Editing a minibinder against an ArnR1-like winged helix-turn-helix protein

The target was an ArnR1-like winged helix-turn-helix domain-containing protein from the TACK group.

Target sequence: MKKYRSKLKIMSDMLSIIASEGRAGPTKIMYGANLSHERLVRYLNELEERGLIKEVKVEERSFYELTDKGSSFLTELRKLEAFAKAFGVEL

Starting binder sequence: SNLASKFFKALFEAIADFKEGKIFKPDISVDEVIEKLEEIQEMAEELKKDENYKEIVEILEKEIKEVGENAVKDGMENKGYSEEDAERILKVLQ

In silico complex, binder last:
């Protein structure tokens, strides 16, 4: 059986990288969350559309930071991961 | 909240059932699968009124939709699952 990383787990990994760095560029997020470029772009777009991250330009380079909503989302997502594990489900 | 716990439990069980191919076993009723999915949808709609749950529930709705669609496609291609039953499940996952 092939192991999959769920959408929520991928988002958790991405948000955790951004949270731990304060801000993170696309390349750090891509490698830190083990994503292809296509998946990186798709998930960054969704996280931004949902208001969980915001893009910050520094000298024409893009970085991402968590919004307040994004920080709260990551907190609840970590609680959900713990809850799922108690039922024997990995996200 | 108690509703949140019920929703997450039912949702994760449904995702696991899809991934394990349990919906294709001969003793599993398609009607029961659909009823379970409809109950999950009702709980999701109520939970989305709470801003603390809205985003997580919306993401999980997309997750079960994708997982369910993949399971149904696999069942039709590899396990002889009927097109009629597949269409009923796919309609609920919309």
């Amino acid at each position: 059986m092939k192991k999959y990383r769920s959408k929520l787990k991928i988002m958790s990994d991405m948000l955790s990288i951004i949270a731990s760095e304060g801000r993170a560029g696309p390349t750090k997020i891509m490698y830190g969350a083990n994503l292809s470029h296509e998946r990186l772009v798709r998930y960054l777009n969704e996280l931004e559309e949902r208001g969980l991250i915001k893009e910050v330009k520094v000298e024409e380079r893009s970085f991402y930071e968590l919004t307040d909503k994004g920080s709260s989302f990551l907190t609840e997502l970590r609680k959900l991961e713990a809850f799922a594990k108690a039922f024997g489900v990995e996200l | 909240s108690n509703l949140a716990s019920k929703f997450f439990k039912a949702l994760f069980e449904a995702i696991a059932d899809f991934k394990e191919g349990k919906i294709f076993k001969p003793d599993i009723s398609v009607d029961e699968v659909i009823e379970k999915l409809e109950e999950i949808q009702e709980m999701a709609e109520e939970l989305k009124k709470d801003e603390n749950y809205k985003e997580i529930v919306e993401i999980l709705e997309k997750e079960i939709k994708e997982v369910g669609e993949n399971a149904v496609k696999d069942g039709m291609e590899n396990k002889g699952y009927s097109e009629e039953d597949a269409e009923r499940i796919l309609k609920v996952l919309q």

All structures and the effects of every edit were computed, not measured.

Trial 1 made E13S/I59L/N70D in the starting binder. I59, on helix 3, lay against target K7, L8, M11, R50 and F73, while E13 on helix 1 and D70's predecessor N70 on helix 3 made no lasting contact. The prediction placed the variant above the start, and it became the template for further edits. L59 kept the same partners and S13 grazed target F87. Nearby, binder K9 gained target F83, and binder F12 traded target L80 for F83 and F87. Helix 1 may have settled better against these rings, but no single edit could be credited.

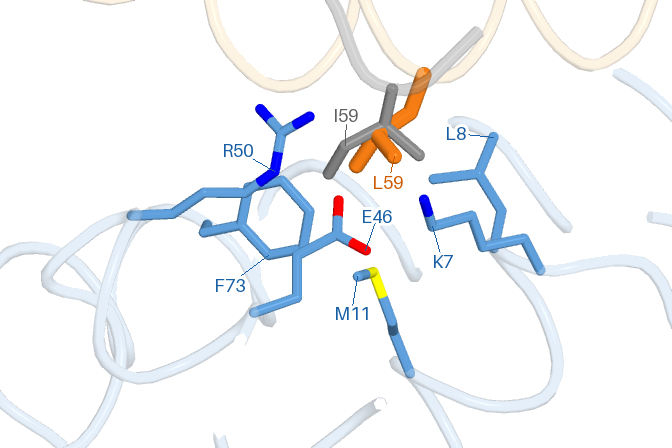
I59L among target K7, L8, M11, R50 and F73, with the old side chain gray, the new one orange and target residues blue. These views use one predicted model apiece and draw its polar contacts as dashes; the text follows the consensus of the predictions, so the two can differ.

Trial 2 tried N52F, at a loop position with no stable hold on the target. It yielded a much looser predicted binder and was dropped. No binding mode could be modelled reliably, and the old residue's contacts offered no explanation.

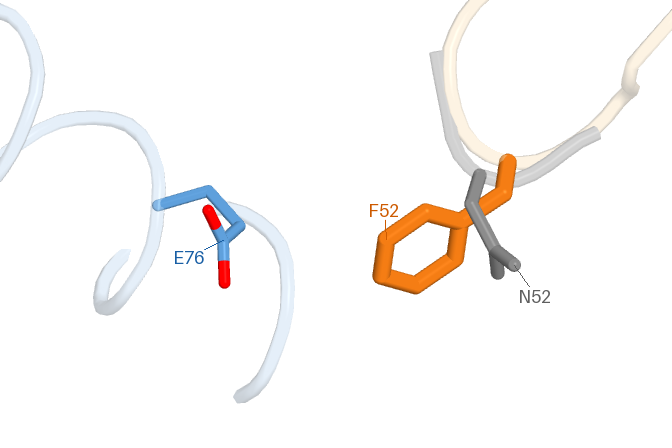
N52F near target E76, with the variant laid onto the template's pose.

Trial 3 combined F12L/A16L/E55W. On helix 1, F12 touched target F83, A84, F87, V89 and L91, and A16 just reached F87 and V89. On helix 3, E55 formed salt bridges with target R50 and K69 and leaned on F73. Judged against the template, the set diminished predicted binding and was not kept. L12 retained its partners and added target L80, L16 met V89, and W55 lay among M11, E46, L47, R50, L52 and F73. However, binder E58 lost its salt bridge to target R50, and binder L59 lost R50 and F73. The bulky indole may have disturbed its neighbours, though either leucine could also have been responsible.

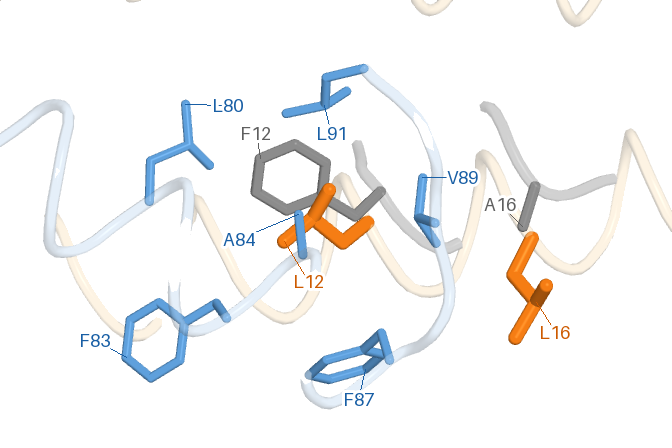
F12L and A16L beside target L80, F83, A84, F87, V89 and L91.

Trial 4 was F8I, on helix 1, where the ring rested on target L80 and F83. On the prediction I'd call it a loser by a wide margin, and the template stood. The variant had no dependable placement on the target. Isoleucine is also hydrophobic, so what mattered was probably the reach and flat face of phenylalanine, or the poorer fit of a beta-branched residue in this helix.

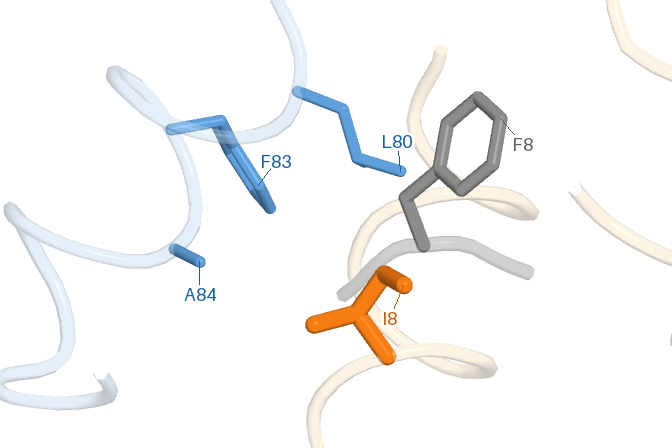
F8I facing target L80, F83 and A84.

Trial 5 introduced I15L/E51Q/L59A. I15 on helix 1 touched target V89, the loop residue E51 had no regular partner, and L59 sat among target K7, L8, M11, R50 and F73. This form was predicted to perform far worse than the template and was discarded. No clear complex emerged. I suspected that alanine left a hollow where the leucine had been, but that edit was not tested alone.

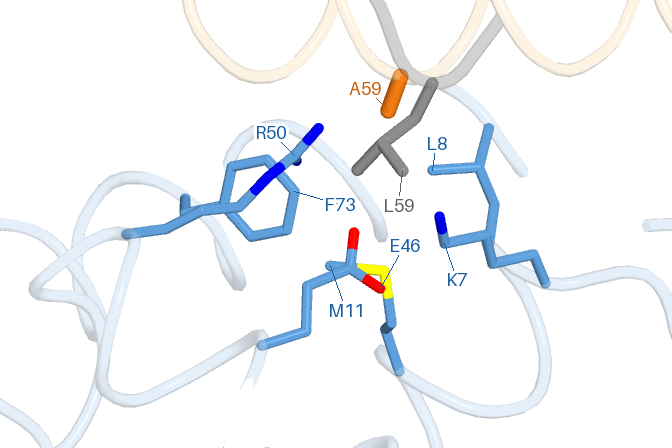
L59A among target K7, L8, M11, R50 and F73.

Trial 6 changed helix 3 with E55K/E58D/L59V. Both glutamates paired with target R50, E55 also paired with K69, and L59 covered the patch around target L8 and M11. The computed result was a large setback, with no trustworthy arrangement of the two chains, so the template stayed. Lysine brought positive charge toward two basic residues, while aspartate and valine each shortened a contacting side chain. Any of these could have hurt.

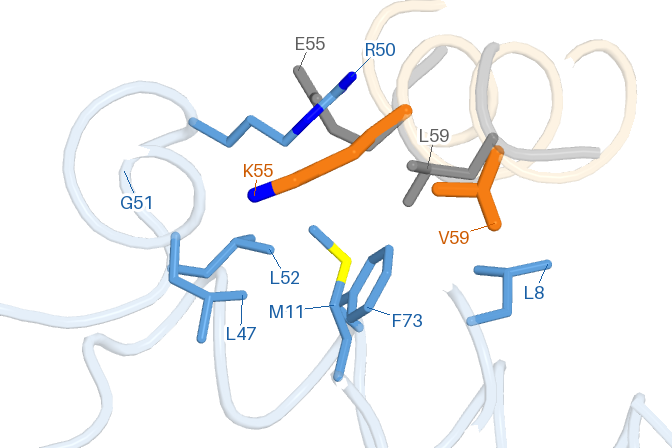
E55K and L59V laid onto the template's pose, near target L8, M11, R50, L52 and F73.

Trial 7 made F8M/F12Y/E63M. The two phenylalanines covered the target's hydrophobic stretch from L80 to L91, and E63 on helix 3 brushed target S6 and K7. Modelling placed the variant far below the template, and it was set aside. Its position on the target was uncertain. Losing the ring at position 8 or pushing a hydroxyl into nonpolar surroundings at position 12 were both plausible causes.

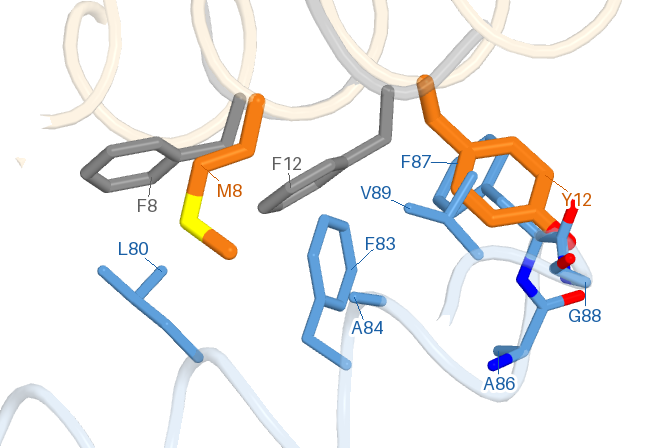
F12Y and F8M laid onto the template's pose, beside target L80, F83, A84, F87 and V89.

Trial 8 tested F12W/S13A/L60F. F12 sat in the middle of that same stretch, S13 skimmed target F87, and L60 on helix 3 touched target L8. Applied to this binder, the edits yielded much weaker predicted binding, and none was retained. There was no reliable complex to inspect. Enlarging two interface residues at once may have overfilled the space between the proteins.

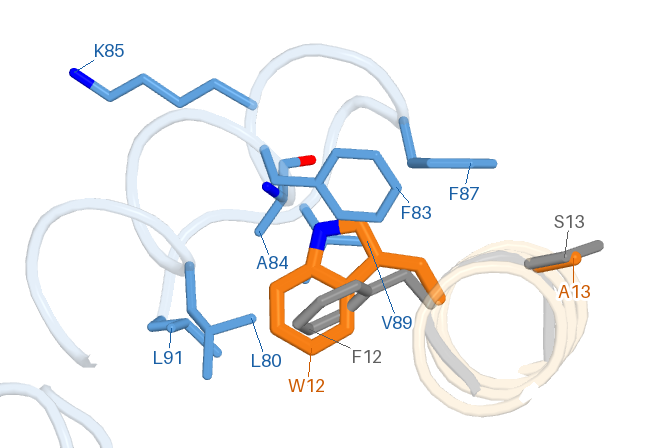
F12W and S13A laid onto the template's pose, beside target F83, A84, F87, V89 and L91.

Trial 9 was E55F alone, replacing the glutamate that bridged to target R50 and K69 and touched F73. Judged against the template, it improved predicted binding and was carried forward. F55 nestled among target M11, E46, R50, L52 and F73. Binder L59 gave up target R50 and F73, binder I56 lost E76, and binder F12 regained L80.

Filling this pocket, lined by nonpolar residues and presumably the aliphatic stems of charged ones, was apparently worth more than the salt bridges. Exposed ion pairs often contribute little, because water competes for both partners. Unlike the earlier variant carrying W55, this one also preserved the pairing of binder E58 with target R50.

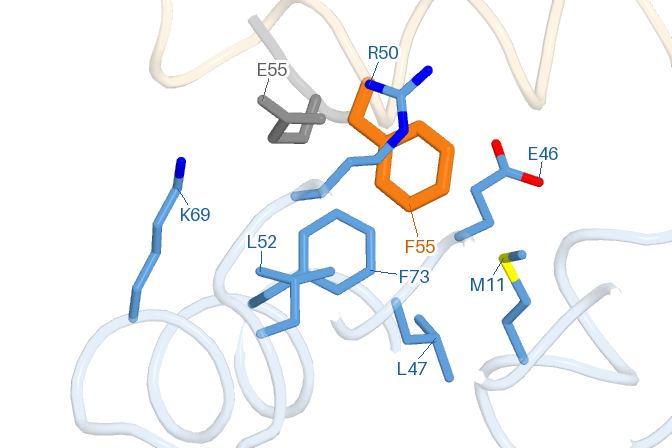
E55F among target M11, E46, R50, L52, K69 and F73.

Trial 10 made F55K, exchanging the ring that now lay against target M11, L52 and F73. I'd call it a heavy loser for predicted binding, and F55 stayed. The binder could no longer be placed with confidence. Lysine probably filled the pocket poorly while bringing like charge near target R50 and K69, which may also have contributed in trial 6.

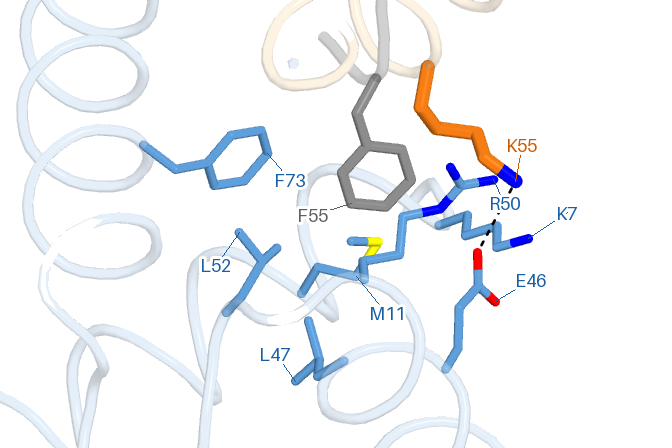
F55K among target M11, E46, R50, L52 and F73.

Trial 11 tried E58W, a turn along helix 3, where the glutamate formed a salt bridge with target R50. The tryptophan form was predicted to perform worse than the template and was rejected. W58 only grazed target E46 and R50, and binder K62 lost its contact with target K7. Here a ring seemed to find no pocket to repay the loss of an ion pair.

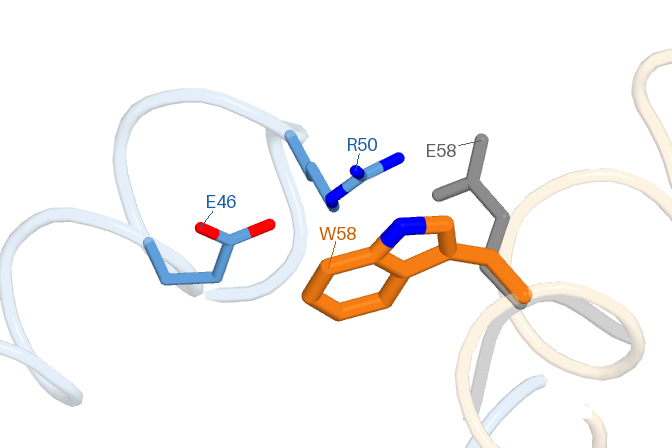
E58W beside target E46 and R50.

Trial 12 combined F8Y/I15V/L60F. F8 touched target L80 and F83, I15 touched V89, and L60 by now reached L8, L80 and L91. The set was predicted to be a major setback and was left behind, having produced no convincing complex. Every variant that replaced F8 or carried L60F had fared very badly, suggesting tight shape requirements, although L60F was never isolated.

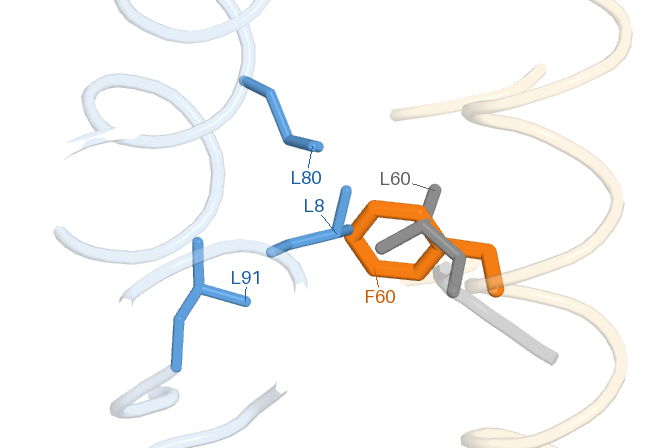
L60F against target L8, L80 and L91.

Trial 13 introduced I15M/I28V/E63V. I15 rested on target V89, the loop residue I28 made no persistent contact, and E63 lightly touched target S6 and L91. The calculation put the variant about level with the template, which was retained. M15 still met target V89, V28 found no partner, and V63 merely skimmed S6, L8 and L91. These positions seemed tolerant, probably because they lay at or beyond the rim of the interface.

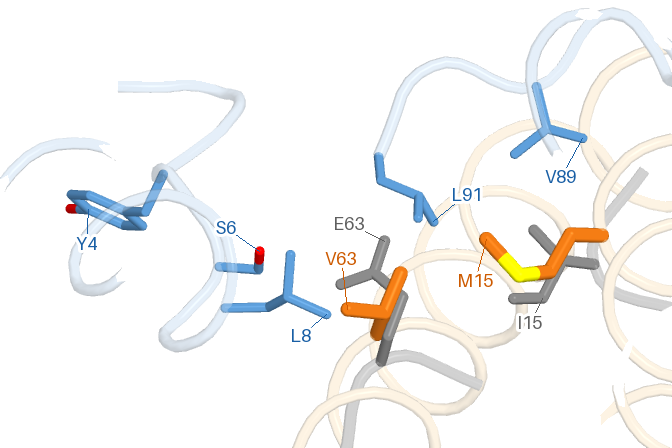
E63V and I15M with target S6, L8, V89 and L91.

Trial 14 was K54A, at a helix 3 position that did not engage the target. It yielded a tighter predicted binder and entered the template. A54 did not engage the target either, and the only new feature was a like-charge approach of binder E58 to target E46, so the contacts did not explain the gain. Alanine favors helices and might have steadied the turn carrying binder F55.

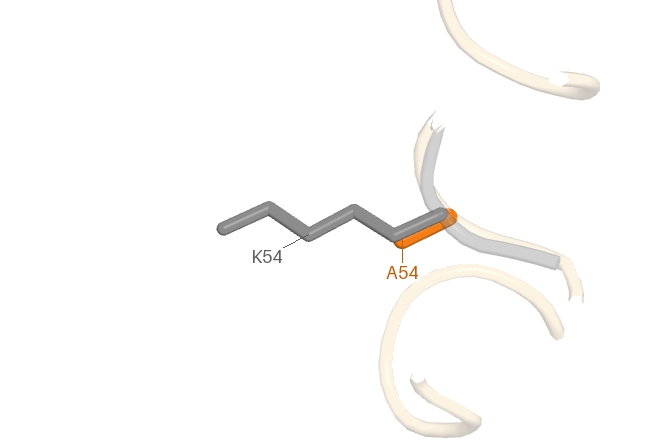
K54A on the binder, with no target residue close enough to be drawn.

Trial 15 made I15M/K19I/K62E. On helix 1, I15 touched target V89 and K19 just reached V89 and E90, while K62 on helix 3 lay against target K7. Relative to the template, the set conferred better predicted binding, and all three edits were adopted. M15 and I19 both pressed on target V89, E62 formed a salt bridge with K7, and binder E58 no longer crowded target E46. Turning a repulsion into an attraction and extending the nonpolar face of helix 1 were both reasonable explanations. I15M had already appeared in a neutral set, which hinted that the other two mattered more.

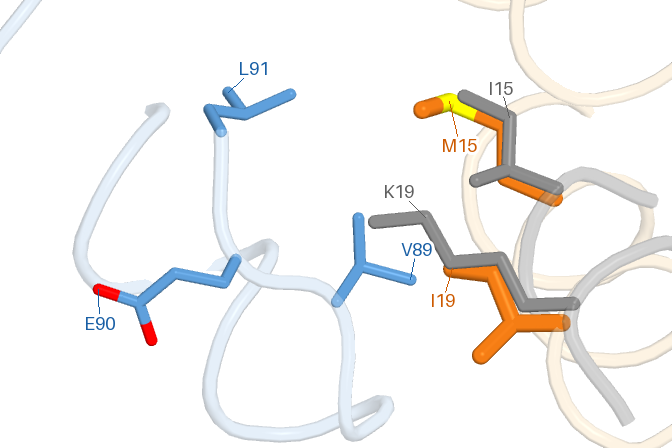
I15M and K19I beside target V89, E90 and L91.

Trial 16 returned to N52F in the updated template, where the loop asparagine still had no regular partner. I'd call it neutral for predicted binding, and it was not taken up. F52 lay on target S72 and E76, and binder I56 regained E76. Meanwhile binder F55, I56 and E63 lost target M11, L80 and L91 respectively, so gains and losses may have cancelled. The contrast with trial 2 suggested that this edit's effect depended on the rest of the binder.

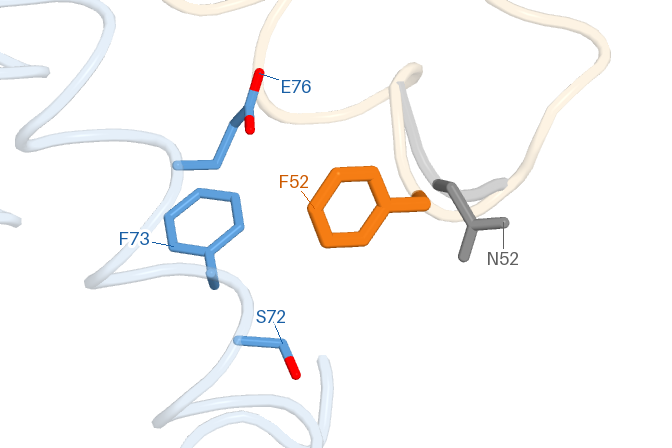
N52F beside target S72, F73 and E76.

Trial 17 tested K25E/E39K/N52F. K25 and N52 lay in loops and E39 on helix 2, none in sustained contact with the target. This form performed far worse than the template in the prediction and was dropped. F52 touched target S72, F73 and E76, while binder S13 lost target F87 and binder E63 lost L91. Since N52F alone had been neutral, suspicion fell on the charge reversals. Neither made a lasting target contact, so they may have acted through the binder's own fold.

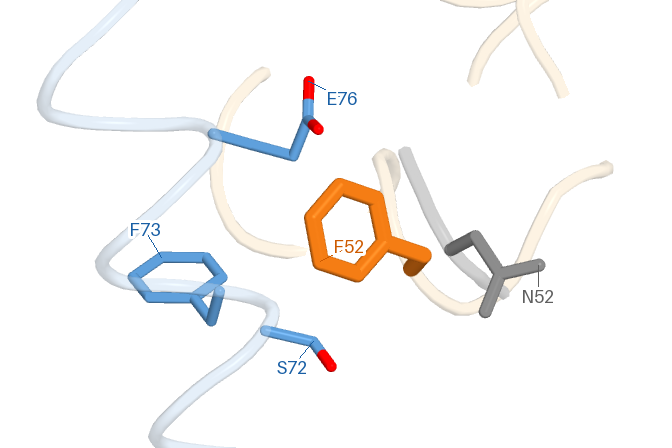
N52F in the triple variant, beside target S72, F73 and E76.

The best design was the one from trial 15, carrying E13S/I15M/K19I/K54A/E55F/I59L/K62E/N70D. It was predicted to bind far better than the start, with a confidently modelled interface.

Final binder sequence: SNLASKFFKALFSAMADFIEGKIFKPDISVDEVIEKLEEIQEMAEELKKDENYAFIVELLEEEIKEVGEDAVKDGMENKGYSEEDAERILKVLQ

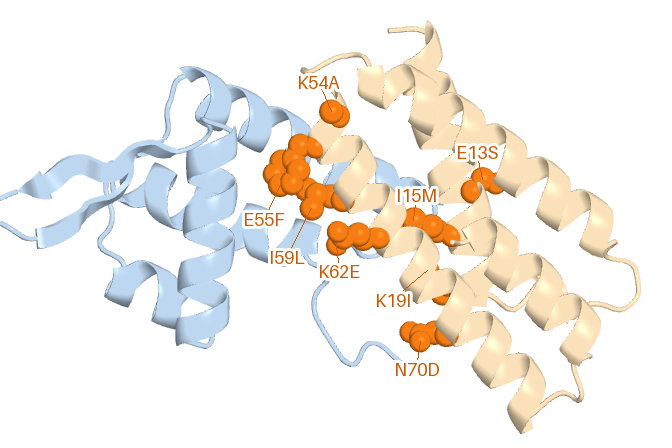
The final complex, with the target pale blue, the binder pale orange and side chains that differ from the start as orange spheres.

The predictions favored a closely fitted hydrophobic face built from two binder helices. On helix 1, phenylalanines at 8 and 12 together covered target L80, F83, A84, F87 and L91, flanked by binder K9 and S13, while nonpolar residues at 15 and 19 met target V89. On helix 3, phenylalanine was preferred to either charged residue tried at 55, in the pocket of target M11, L52 and F73. Binder I56 lay on target F73 and L80, and leucines at 59 and 60 covered the area around target L8. Acidic residues suited the basic rim, with binder E51, E58 and E62 pairing with target K69, R50 and K7 respectively, and alanine was favored at 54 without touching the target.

The clearest things to avoid in the binder were isoleucine at 8, lysine at 55 and tryptophan at 58. With less certainty, because the edits came in groups, the predictions also disfavored other replacements of F8 or F12, shrinking L59, enlarging L60, and reversing the charges at 25 and 39.